An exposed tryptophan on a β-strand is the landmark of this site on the putative bacterial mRNA interferase YoeB. Around it lie a loop phenylalanine and a mix of aliphatic and charged side chains. The binder is an antibody Fv. Every structure and binding outcome here is computed, and none is measured.

Target: MRLQWDEQAWQQYVDWQAADGKIVLKINALIKECQRTPFSGTGKPEALKGNLRGYWSRLITQEHRLVYRIEGDILLILQYRYHYGDR

Starting Fv: VH: QVQLVQSGAEVKKPGASVKVSCKASGYISPFAAIHWVRQAPGQGLEWIGKILLYNGKTHFNQKFEDRATLTVDRSTSTVYMELSSLRSEDTAVYYCAKEENYHFDYWGQGTTVTVSS VL: DIQMTQSPSSLSASVGDRVTITCRTSGNIDNVLAWYQQKPGKAPKLLIYNAKVLEDAVPSRFSGSGSGTDYTLTISSLQPEDFATYYCQHIYLDSATFGGGTKVEIK

Modelled complex:
């Protein structure tokens, strides 16, 4: 399965490499697991509703979720850092 | 909203080929896959194969690998399925379907292909 | 690779009955399973994806359950519009497989 990153998700991933390496390790593990078992496993995988219908989430931390979907042979990574107060 | 619109019914003789089109309208991810599935009269659903829209890469059910061809015209968002060396047992309704998260979220209306001598 | 055995192949039931349909797989599919409904002359319609997630606008009397190699579609109270043929399906990477189908008929 190939990876495609949303631009904002990629930027958040890069930012975390400087901020907290343990978060990066968690993200890497979740992505690898999604590639093998996209809808089951760690991080309480959950189908999203509303504006994000068709996407899934897994917990990275209490405050951040890995958001993703599968199209063809692509695992699409949408976002890691969650700022719902701004919406 | 996504729609998949297929070409009209076909009547063919044994040994001929058939080419069915599937035109997508509405937004479809450039990374999407279009699958082809057939259903003979009174029978179940049988997977033929798939094509990835962005690069044209194909995968087939081994049963069809030597007779089926899938192509895509990205400029018109149209996928084509060609089945060659037709036999009477190829008489079926042929569907295209769009994949999302390892299931089909949209189906074409179906194209009846009849192979008779 | 993955083979799918759907049972029963047909059943007769009355309006209001609880109906269960099973799909057994030759190997663990990690909930990568969908259920479709098909009425005569129509394309299949998605009911449930990822084993348990109800597609939007599908009535709540439909539910999916199971894990590993054993999966079930349940209709809690059969309605007249539910008489149809039902299929399970597995897609993973470069392959796809359908179950043989279950025809649900009026008794």
């Amino acid at each position: 399965m190939r990876l495609q990153w949303d631009e904002q998700a990629w930027q958040q991933y890069v930012d975390w490499q400087a901020a907290d390496g343990k978060i990066v390790l968690k993200i890497n593990a979740l992505i690898k697991e999604c590639q093998r078992t996209p809808f089951s496993g760690t991080g309480k995988p959950e189908a999203l509703k509303g504006n994000l219908r068709g996407y899934w989430s897994r917990l990275i931390t209490q405050e951040h979720r890995l958001v993703y979907r599968i199209e063809g042979d692509i695992l699409l990574i949408l976002q890691y850092r969650y700022h719902y107060g701004d919406r | 909203q996504v729609q998949l619109v297929q070409s009209g019914a076909e009547v063919k003789k044994p040994g001929a080929s058939v080419k069915v089109s599937c035109k997508a309208s509405g937004y479809i991810s450039p990374f999407a896959a279009i699958h082809w599935v057939r259903q003979a009269p009174g029978q179940g659903l049988e997977w033929i194969g798939k094509i990835l829209l962005y690069n044209g890469k194909t995968h087939f059910n081994q049963k069809f690998e030597d007779r089926a061809t899938l192509t895509v015209d990205r400029s018109t968002s149209t996928v084509y399925m060609e089945l060659s060396s037709l036999r009477s047992e190829d008489t079926a309704v042929y569907y295209c379907a769009k994949e999302e998260n390892y299931h089909f979220d949209y189906w074409g209306q179906g194209t009846t292909v009849t192979v008779s001598s | 690779d993955i083979q799918m055995t759907q049972s029963p192949s047909s059943l007769s039931a009355s309006v209001g009955d609880r109906v269960t349909i099973t799909c057994r797989t030759s190997g663990n599919i990690d909930n990568v399973l969908a259920w479709y409904q098909q009425k005569p002359g129509k394309a299949p319609k998605l009911l449930i994806y990822n084993a348990k997630v109800l597609e939007d606008a599908v009535p709540s009397r439909f539910s999916g359950s199971g894990s590993g190699t054993d999966y079930t579609l349940t209709i809690s109270s059969l309605q007249p519009e539910d008489f149809a043929t039902y299929y399970c399906q597995h897609i993973y990477l470069d392959s796809a497989t359908f179950g043989g189908g279950t025809k649900v008929e009026i008794k």

H: and L: mark the binder's heavy and light chains, and unprefixed residues belong to the target. Numbering runs sequentially along each chain. Each variant is built on the parent sequence, the best design so far.

## Variant 1: CDR-L1 and CDR-L3

For L:Asp30→Asn with L:Tyr92→Ser, the model expects binding to fall sharply. In the parent, L:Asp30 rests against Thr37 and L:Tyr92 hydrogen-bonds to the Arg36 backbone. Serine is probably too short to reach that backbone, but the variant has no reliable pose, and either edit could be responsible.

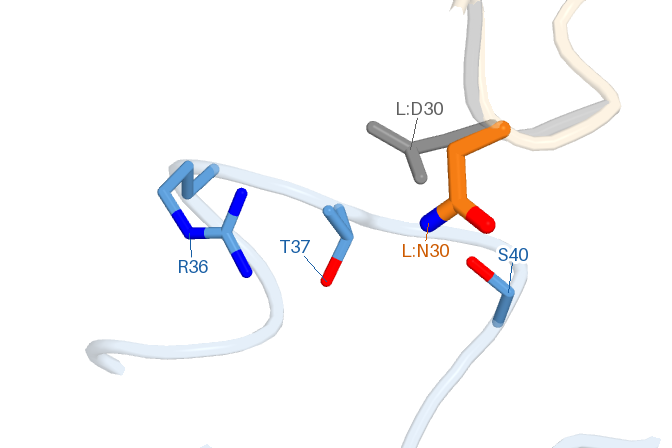
L:Asp30→Asn overlaid on the parent pose, with the old side chain gray, the new one orange, and target residues Arg36, Thr37 and Ser40 blue. The close-ups each come from a single predicted structure, whose polar contacts are dashed; only those that persist from model to model count as bonds in the text.

## Variant 2: CDR-H1

Carrying H:Ser29→Tyr and H:Phe31→Tyr, the binder is predicted to bind better than the parent sequence. H:Ser29 touches only Glu71, whereas H:Tyr29 also reaches Leu76 and hydrogen-bonds to Gln4. H:Tyr31 keeps the phenylalanine's contacts with Gln4 and Ile74 but gives up Leu76. The added hydrogen bond may help, though neither edit is isolated. Both carry forward.

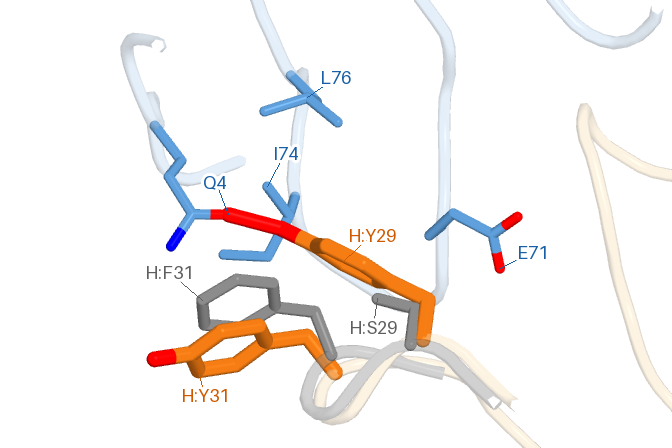
H:Ser29→Tyr and H:Phe31→Tyr beside Gln4, Glu71, Ile74 and Leu76.

## Variant 3: CDR-H3 and CDR-L2

The binder bearing H:Tyr102→Leu and L:Asp56→His is modelled to engage the target far less tightly than the parent does. H:Tyr102 lies against Pro38, Phe39 and Ile70, while L:Asp56 forms a salt bridge with Arg53. Removing both the ring and the negative charge plausibly explains why the variant cannot be placed with confidence.

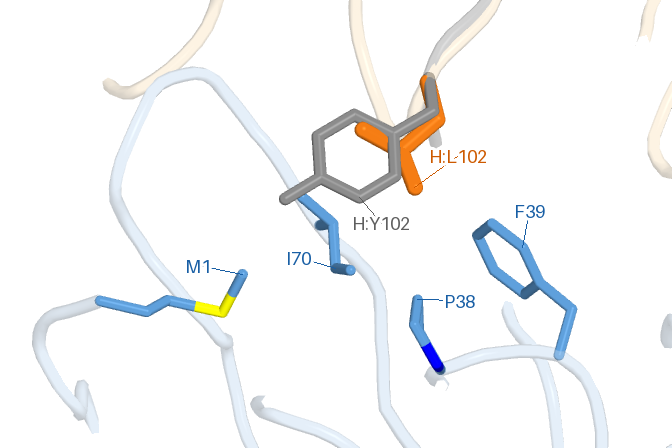
H:Tyr102→Leu overlaid on the parent pose near Pro38, Phe39 and Ile70.

## Variant 4: CDR-H3 and the light framework

Should the binder carry H:Tyr102→Met and L:Tyr49→Thr, its predicted affinity will fall. Methionine still meets Pro38, Phe39 and Ile70, but L:Thr49 loses the tyrosine's contact with Trp56. The salt bridge from H:Lys98 to Glu71 also goes, and the Gln4 hydrogen bond passes from H:Tyr29 to H:Tyr31. Lost aromatic surface at either position could account for the decline.

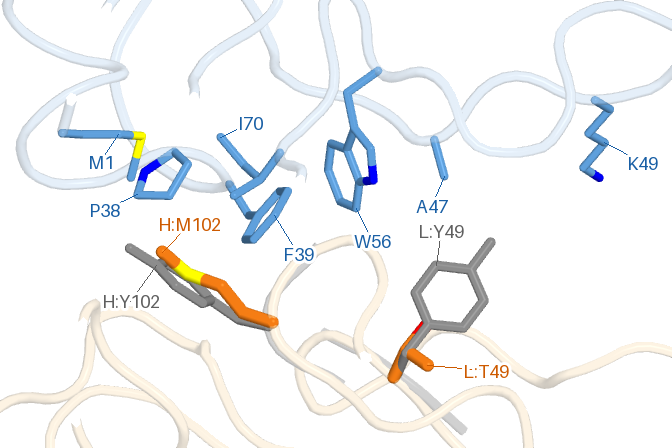
H:Tyr102→Met and L:Tyr49→Thr with Pro38, Phe39, Ala47, Trp56 and Ile70.

## Variant 5: CDR-H1 and CDR-L2

For H:Tyr29→Thr with L:Asp56→Asn, the model expects binding to fall. Threonine hydrogen-bonds to Glu71 but no longer reaches Leu76 or Gln4, which bonds to H:Tyr31 instead. Neutral L:Asn56 only grazes Arg53. The lost salt bridge is a likely cost, though it cannot be separated from the heavy-chain change.

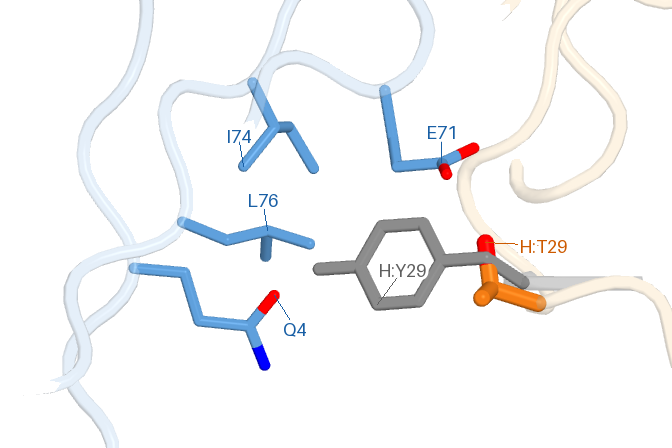
H:Tyr29→Thr beside Gln4, Glu71 and Leu76.

## Variant 6: CDR-L2 and CDR-L3

Carrying L:Asp56→Thr and L:Tyr92→Phe, the binder is predicted to bind far worse than the parent sequence. Threonine lacks the charge that pairs with Arg53, and phenylalanine lacks the hydroxyl that presumably bonds to the Arg36 backbone. No dependable pose emerges, and the share of each loss is unknown.

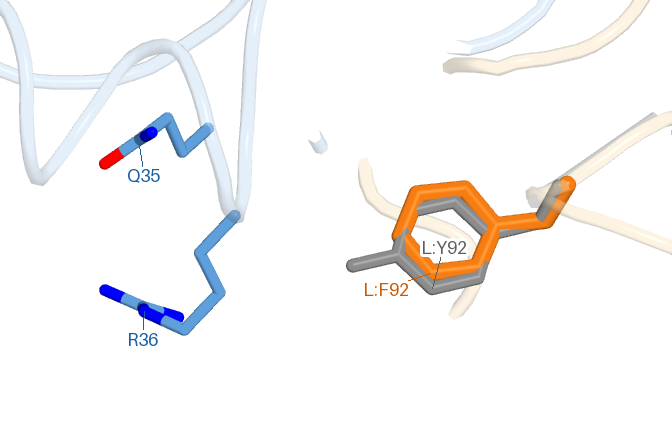
L:Tyr92→Phe overlaid on the parent pose near Gln35 and Arg36.

## Variant 7: CDR-H1 and CDR-H3

The binder bearing H:Tyr29→Ser and H:Glu100→Lys is expected to engage the target much less tightly than the parent does. Its placement is uncertain. Serine is unlikely to span Gln4 and Leu76 as tyrosine does, and lysine puts a positive charge where H:Glu100 pairs with Arg69. Repulsion there may outweigh any attraction to nearby Glu71.

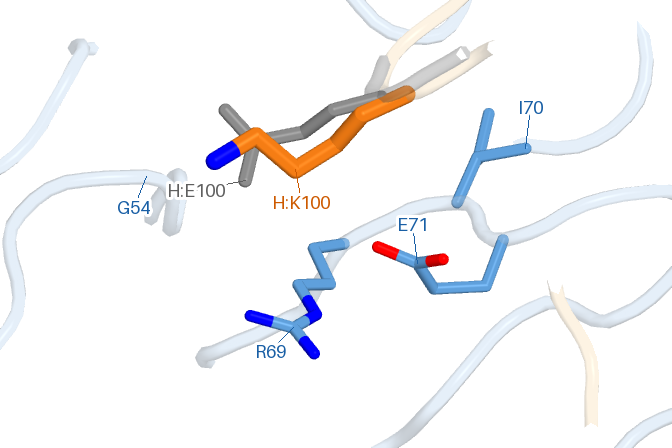
H:Glu100→Lys with Gly54, Arg69, Ile70 and Glu71.

## Variant 8: CDR-H2 and CDR-L1

Should the binder carry H:Tyr54→Trp and L:Asp30→Tyr, its computed affinity will fall steeply. H:Tyr54 hydrogen-bonds to Arg2 and Asp73, a job suited to a hydroxyl that both accepts and donates. Tryptophan's ring NH only donates, and L:Tyr30 may crowd Thr37, where aspartate fits. Without a trustworthy pose, both explanations remain conjecture.

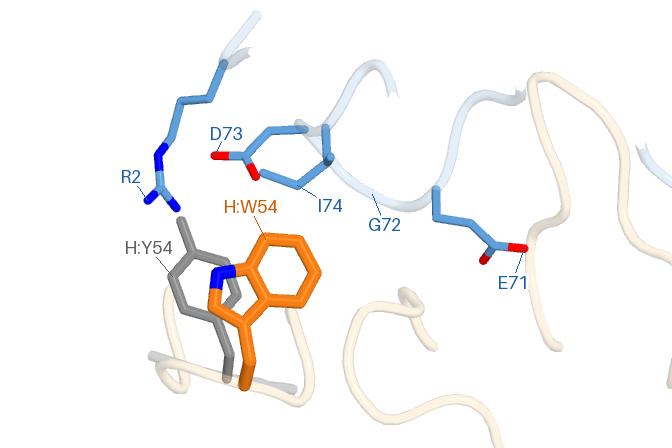
H:Tyr54→Trp overlaid on the parent pose near Arg2, Asp73 and Ile74.

## Variant 9: CDR-H3

For H:Tyr102→Leu alone, the model expects a large fall in binding. Leucine keeps Phe39 and Ile70 but loses Pro38. Elsewhere, H:Lys98 parts from Arg69 and its salt-bridge partner Glu71, and L:Tyr49 leaves Trp56. The tyrosine therefore seems to help seat its neighbours as well as cover the hydrophobic patch. This edit could by itself account for variant 3.

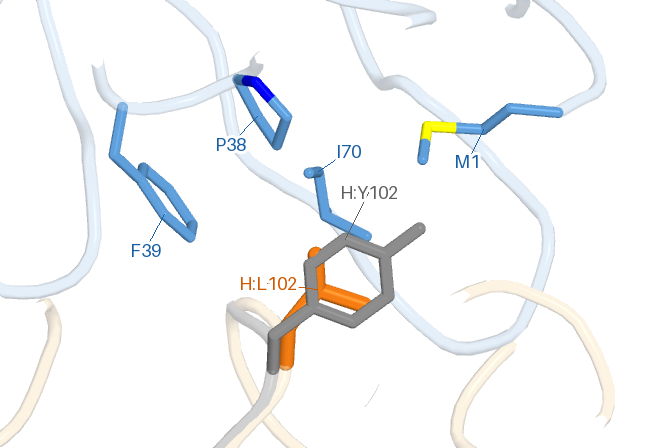
H:Tyr102→Leu with Met1, Pro38, Phe39 and Ile70.

## Variant 10: the light framework

Carrying L:Tyr49→Phe, the binder is predicted to bind better than the parent sequence. The ring stays on Trp56 and now also meets Ala47, while H:Asn101 gains contact with Arg69. Dropping the hydroxyl probably lets the ring settle more comfortably against this nonpolar surface. The edit carries forward.

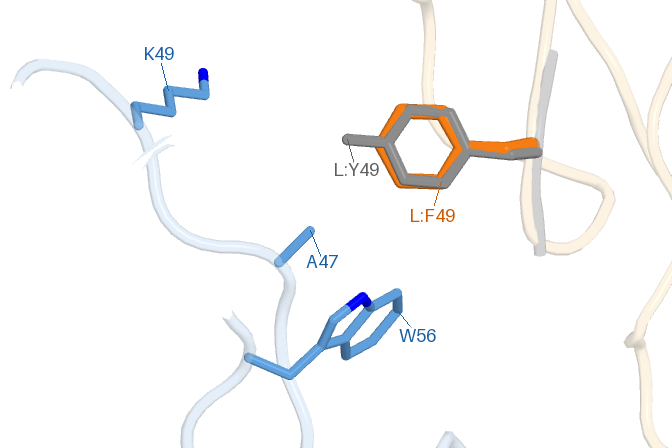
L:Tyr49→Phe beside Ala47, Lys49 and Trp56.

## Variant 11: CDR-H3

The binder bearing H:Glu99→Gly is modelled to engage the target less tightly than the parent does. Glutamate merely brushes Glu71 and Gly72, and glycine brushes Glu71, so the contacts do not explain the result. Glycine may make the loop too flexible.

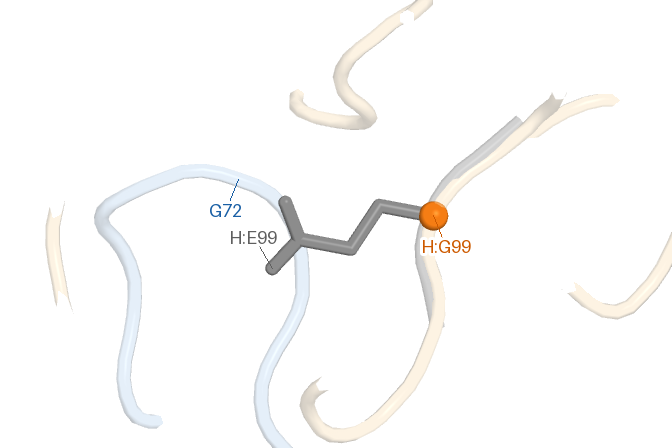
H:Glu99→Gly near Gly72.

## Variant 12: CDR-H1 and CDR-L2

Should the binder carry H:Tyr29→Leu and L:Val53→Tyr, its predicted affinity will rise. H:Leu29 keeps Glu71 and trades Leu76 and the Gln4 hydrogen bond for contact with Arg69. L:Tyr53 lies against Ala47 and Trp56, which valine hardly reaches. Meanwhile L:Phe49 leaves Trp56 and H:Asn101 leaves Arg69. The new ring may cover the tryptophan better, but neither edit is tested alone. Both carry forward.

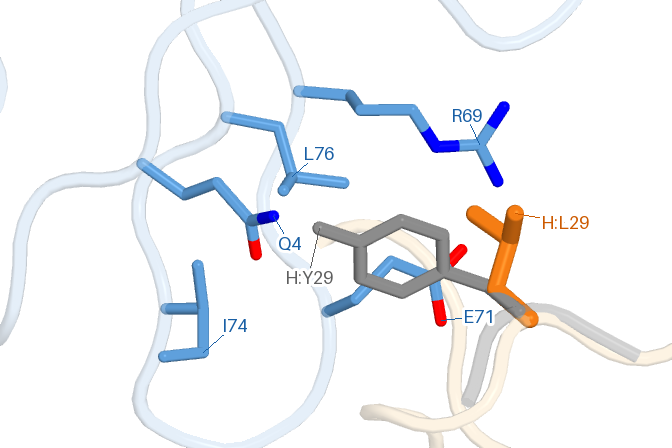
H:Tyr29→Leu with Gln4, Arg69, Glu71 and Leu76.

## Variant 13: CDR-L2 and CDR-L3

For L:Tyr53→Asp with L:Tyr92→Phe, the model expects binding to drop sharply. It finds no convincing pose. Aspartate would bring a charge to nonpolar Ala47 and Trp56, and phenylalanine has no hydroxyl to offer the Arg36 backbone. Either could be costly.

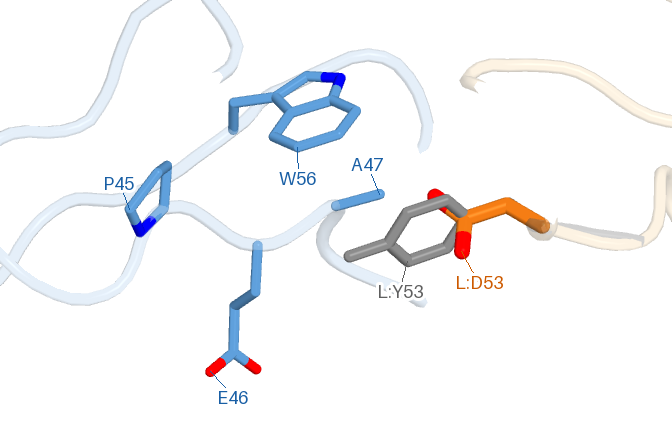
L:Tyr53→Asp overlaid on the parent pose near Glu46, Ala47 and Trp56.

## Variant 14: CDR-H1 and CDR-L2

Carrying H:Leu29→Ser and L:Glu55→Asp, the binder is predicted to bind about as well as the parent sequence. Serine replaces packing against Arg69 and Glu71 with a hydrogen bond to Glu71, and the shorter L:Asp55 loses the salt bridge to Arg53. H:Tyr54 gains packing against Asp73, and H:Glu100 no longer sits near the like-charged Glu71. Gains and losses may cancel. The parent stays unchanged.

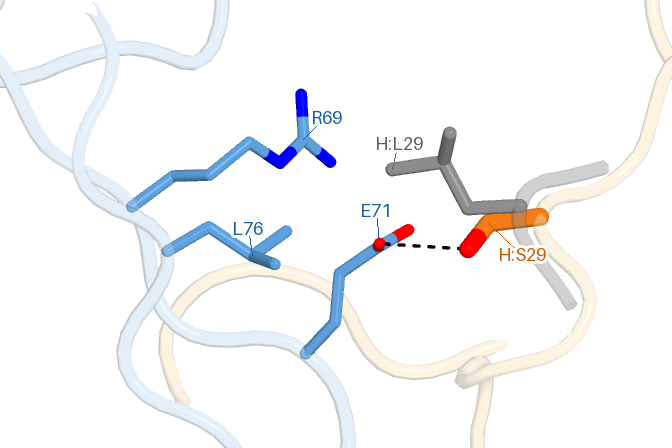
H:Leu29→Ser beside Arg69, Glu71 and Leu76.

## Variant 15: CDR-H3 and the light framework

The binder bearing H:Glu99→His and L:Phe49→Trp is expected to engage the target far less tightly than the parent does. Its pose is unresolved. Tryptophan may be too bulky where L:Phe49 meets Ala47. H:Glu99 only skims Glu71 and Gly72, but variant 11 suggests that replacing it can also hurt.

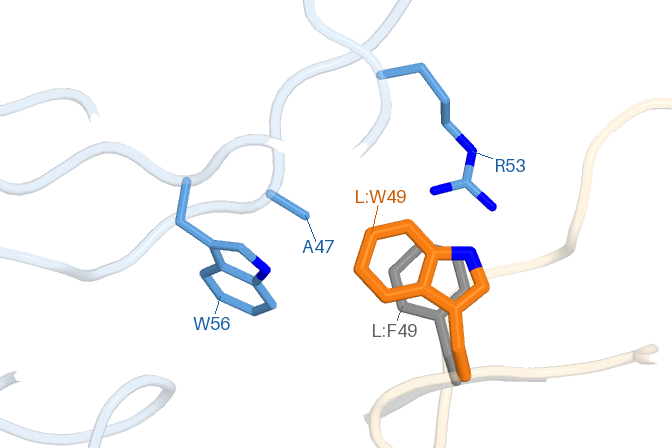
L:Phe49→Trp overlaid on the parent pose near Ala47, Arg53 and Trp56.

## Variant 16: CDR-H3

Should the binder carry H:Lys98→His, its computed affinity will fall a long way. In this parent, H:Lys98 sits near the like-charged Arg69. Histidine makes no stable target contact, and H:Leu29 loses Arg69. These small changes hardly explain so large a drop. Lysine may instead support the loop's shape or balance its acidic neighbours.

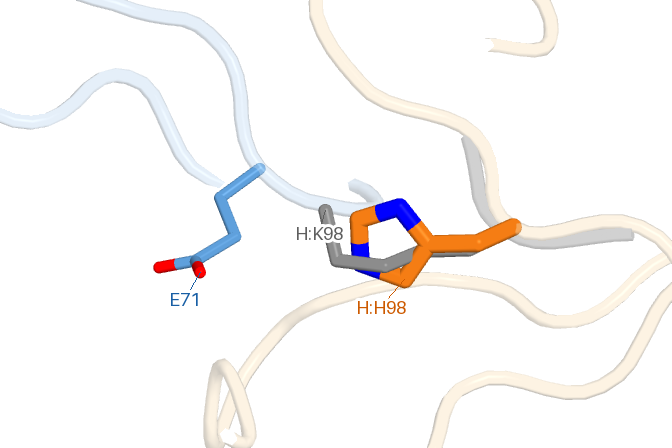
H:Lys98→His near Glu71.

## The resulting design

The best design is variant 12, which differs from the start by H:Ser29→Leu, H:Phe31→Tyr, L:Tyr49→Phe and L:Val53→Tyr. It is predicted to bind far better than the starting Fv, with moderate confidence in the modelled interface.

Final Fv: VH: QVQLVQSGAEVKKPGASVKVSCKASGYILPYAAIHWVRQAPGQGLEWIGKILLYNGKTHFNQKFEDRATLTVDRSTSTVYMELSSLRSEDTAVYYCAKEENYHFDYWGQGTTVTVSS VL: DIQMTQSPSSLSASVGDRVTITCRTSGNIDNVLAWYQQKPGKAPKLLIFNAKYLEDAVPSRFSGSGSGTDYTLTISSLQPEDFATYYCQHIYLDSATFGGGTKVEIK

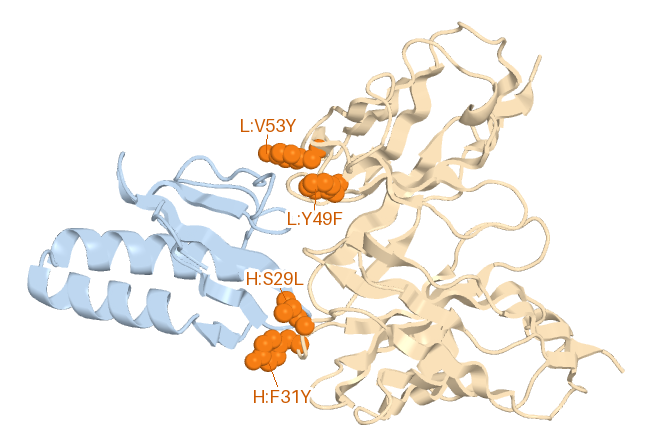
The final complex, with the target pale blue, the binder pale orange and the side chains that differ from the start as orange spheres.

## What the target favors

The predictions favor aromatic cover for the nonpolar patches. H:Tyr102 lies on Pro38, Phe39 and Ile70, where leucine does far worse, and neighbouring H:Asn101 hydrogen-bonds to the Gly54 and Ile70 backbones. Around Ala47 and Trp56, L:Phe49 beats tyrosine, and L:Tyr53 belongs to a favored pair of edits.

The favored designs meet arginines with acids: H:Glu100 at Arg69, and L:Asp56 and L:Glu55 at Arg53, although the L:Glu55 bridge appears expendable. They also use tyrosines for hydrogen bonds, from H:Tyr31 to Gln4, H:Tyr54 to Arg2 and Asp73, and L:Tyr92 to the Arg36 backbone. The evidence for these polar contacts comes only from paired edits. Position H:29 looks comparatively tolerant.

The predictions argue against H:Lys98→His and H:Glu99→Gly, despite the sparse contacts there. More tentatively, they disfavor neutralizing or reversing the acids that face arginines, removing the L:Tyr92 hydroxyl, placing threonine or tryptophan at L:49, and putting an acid against Trp56.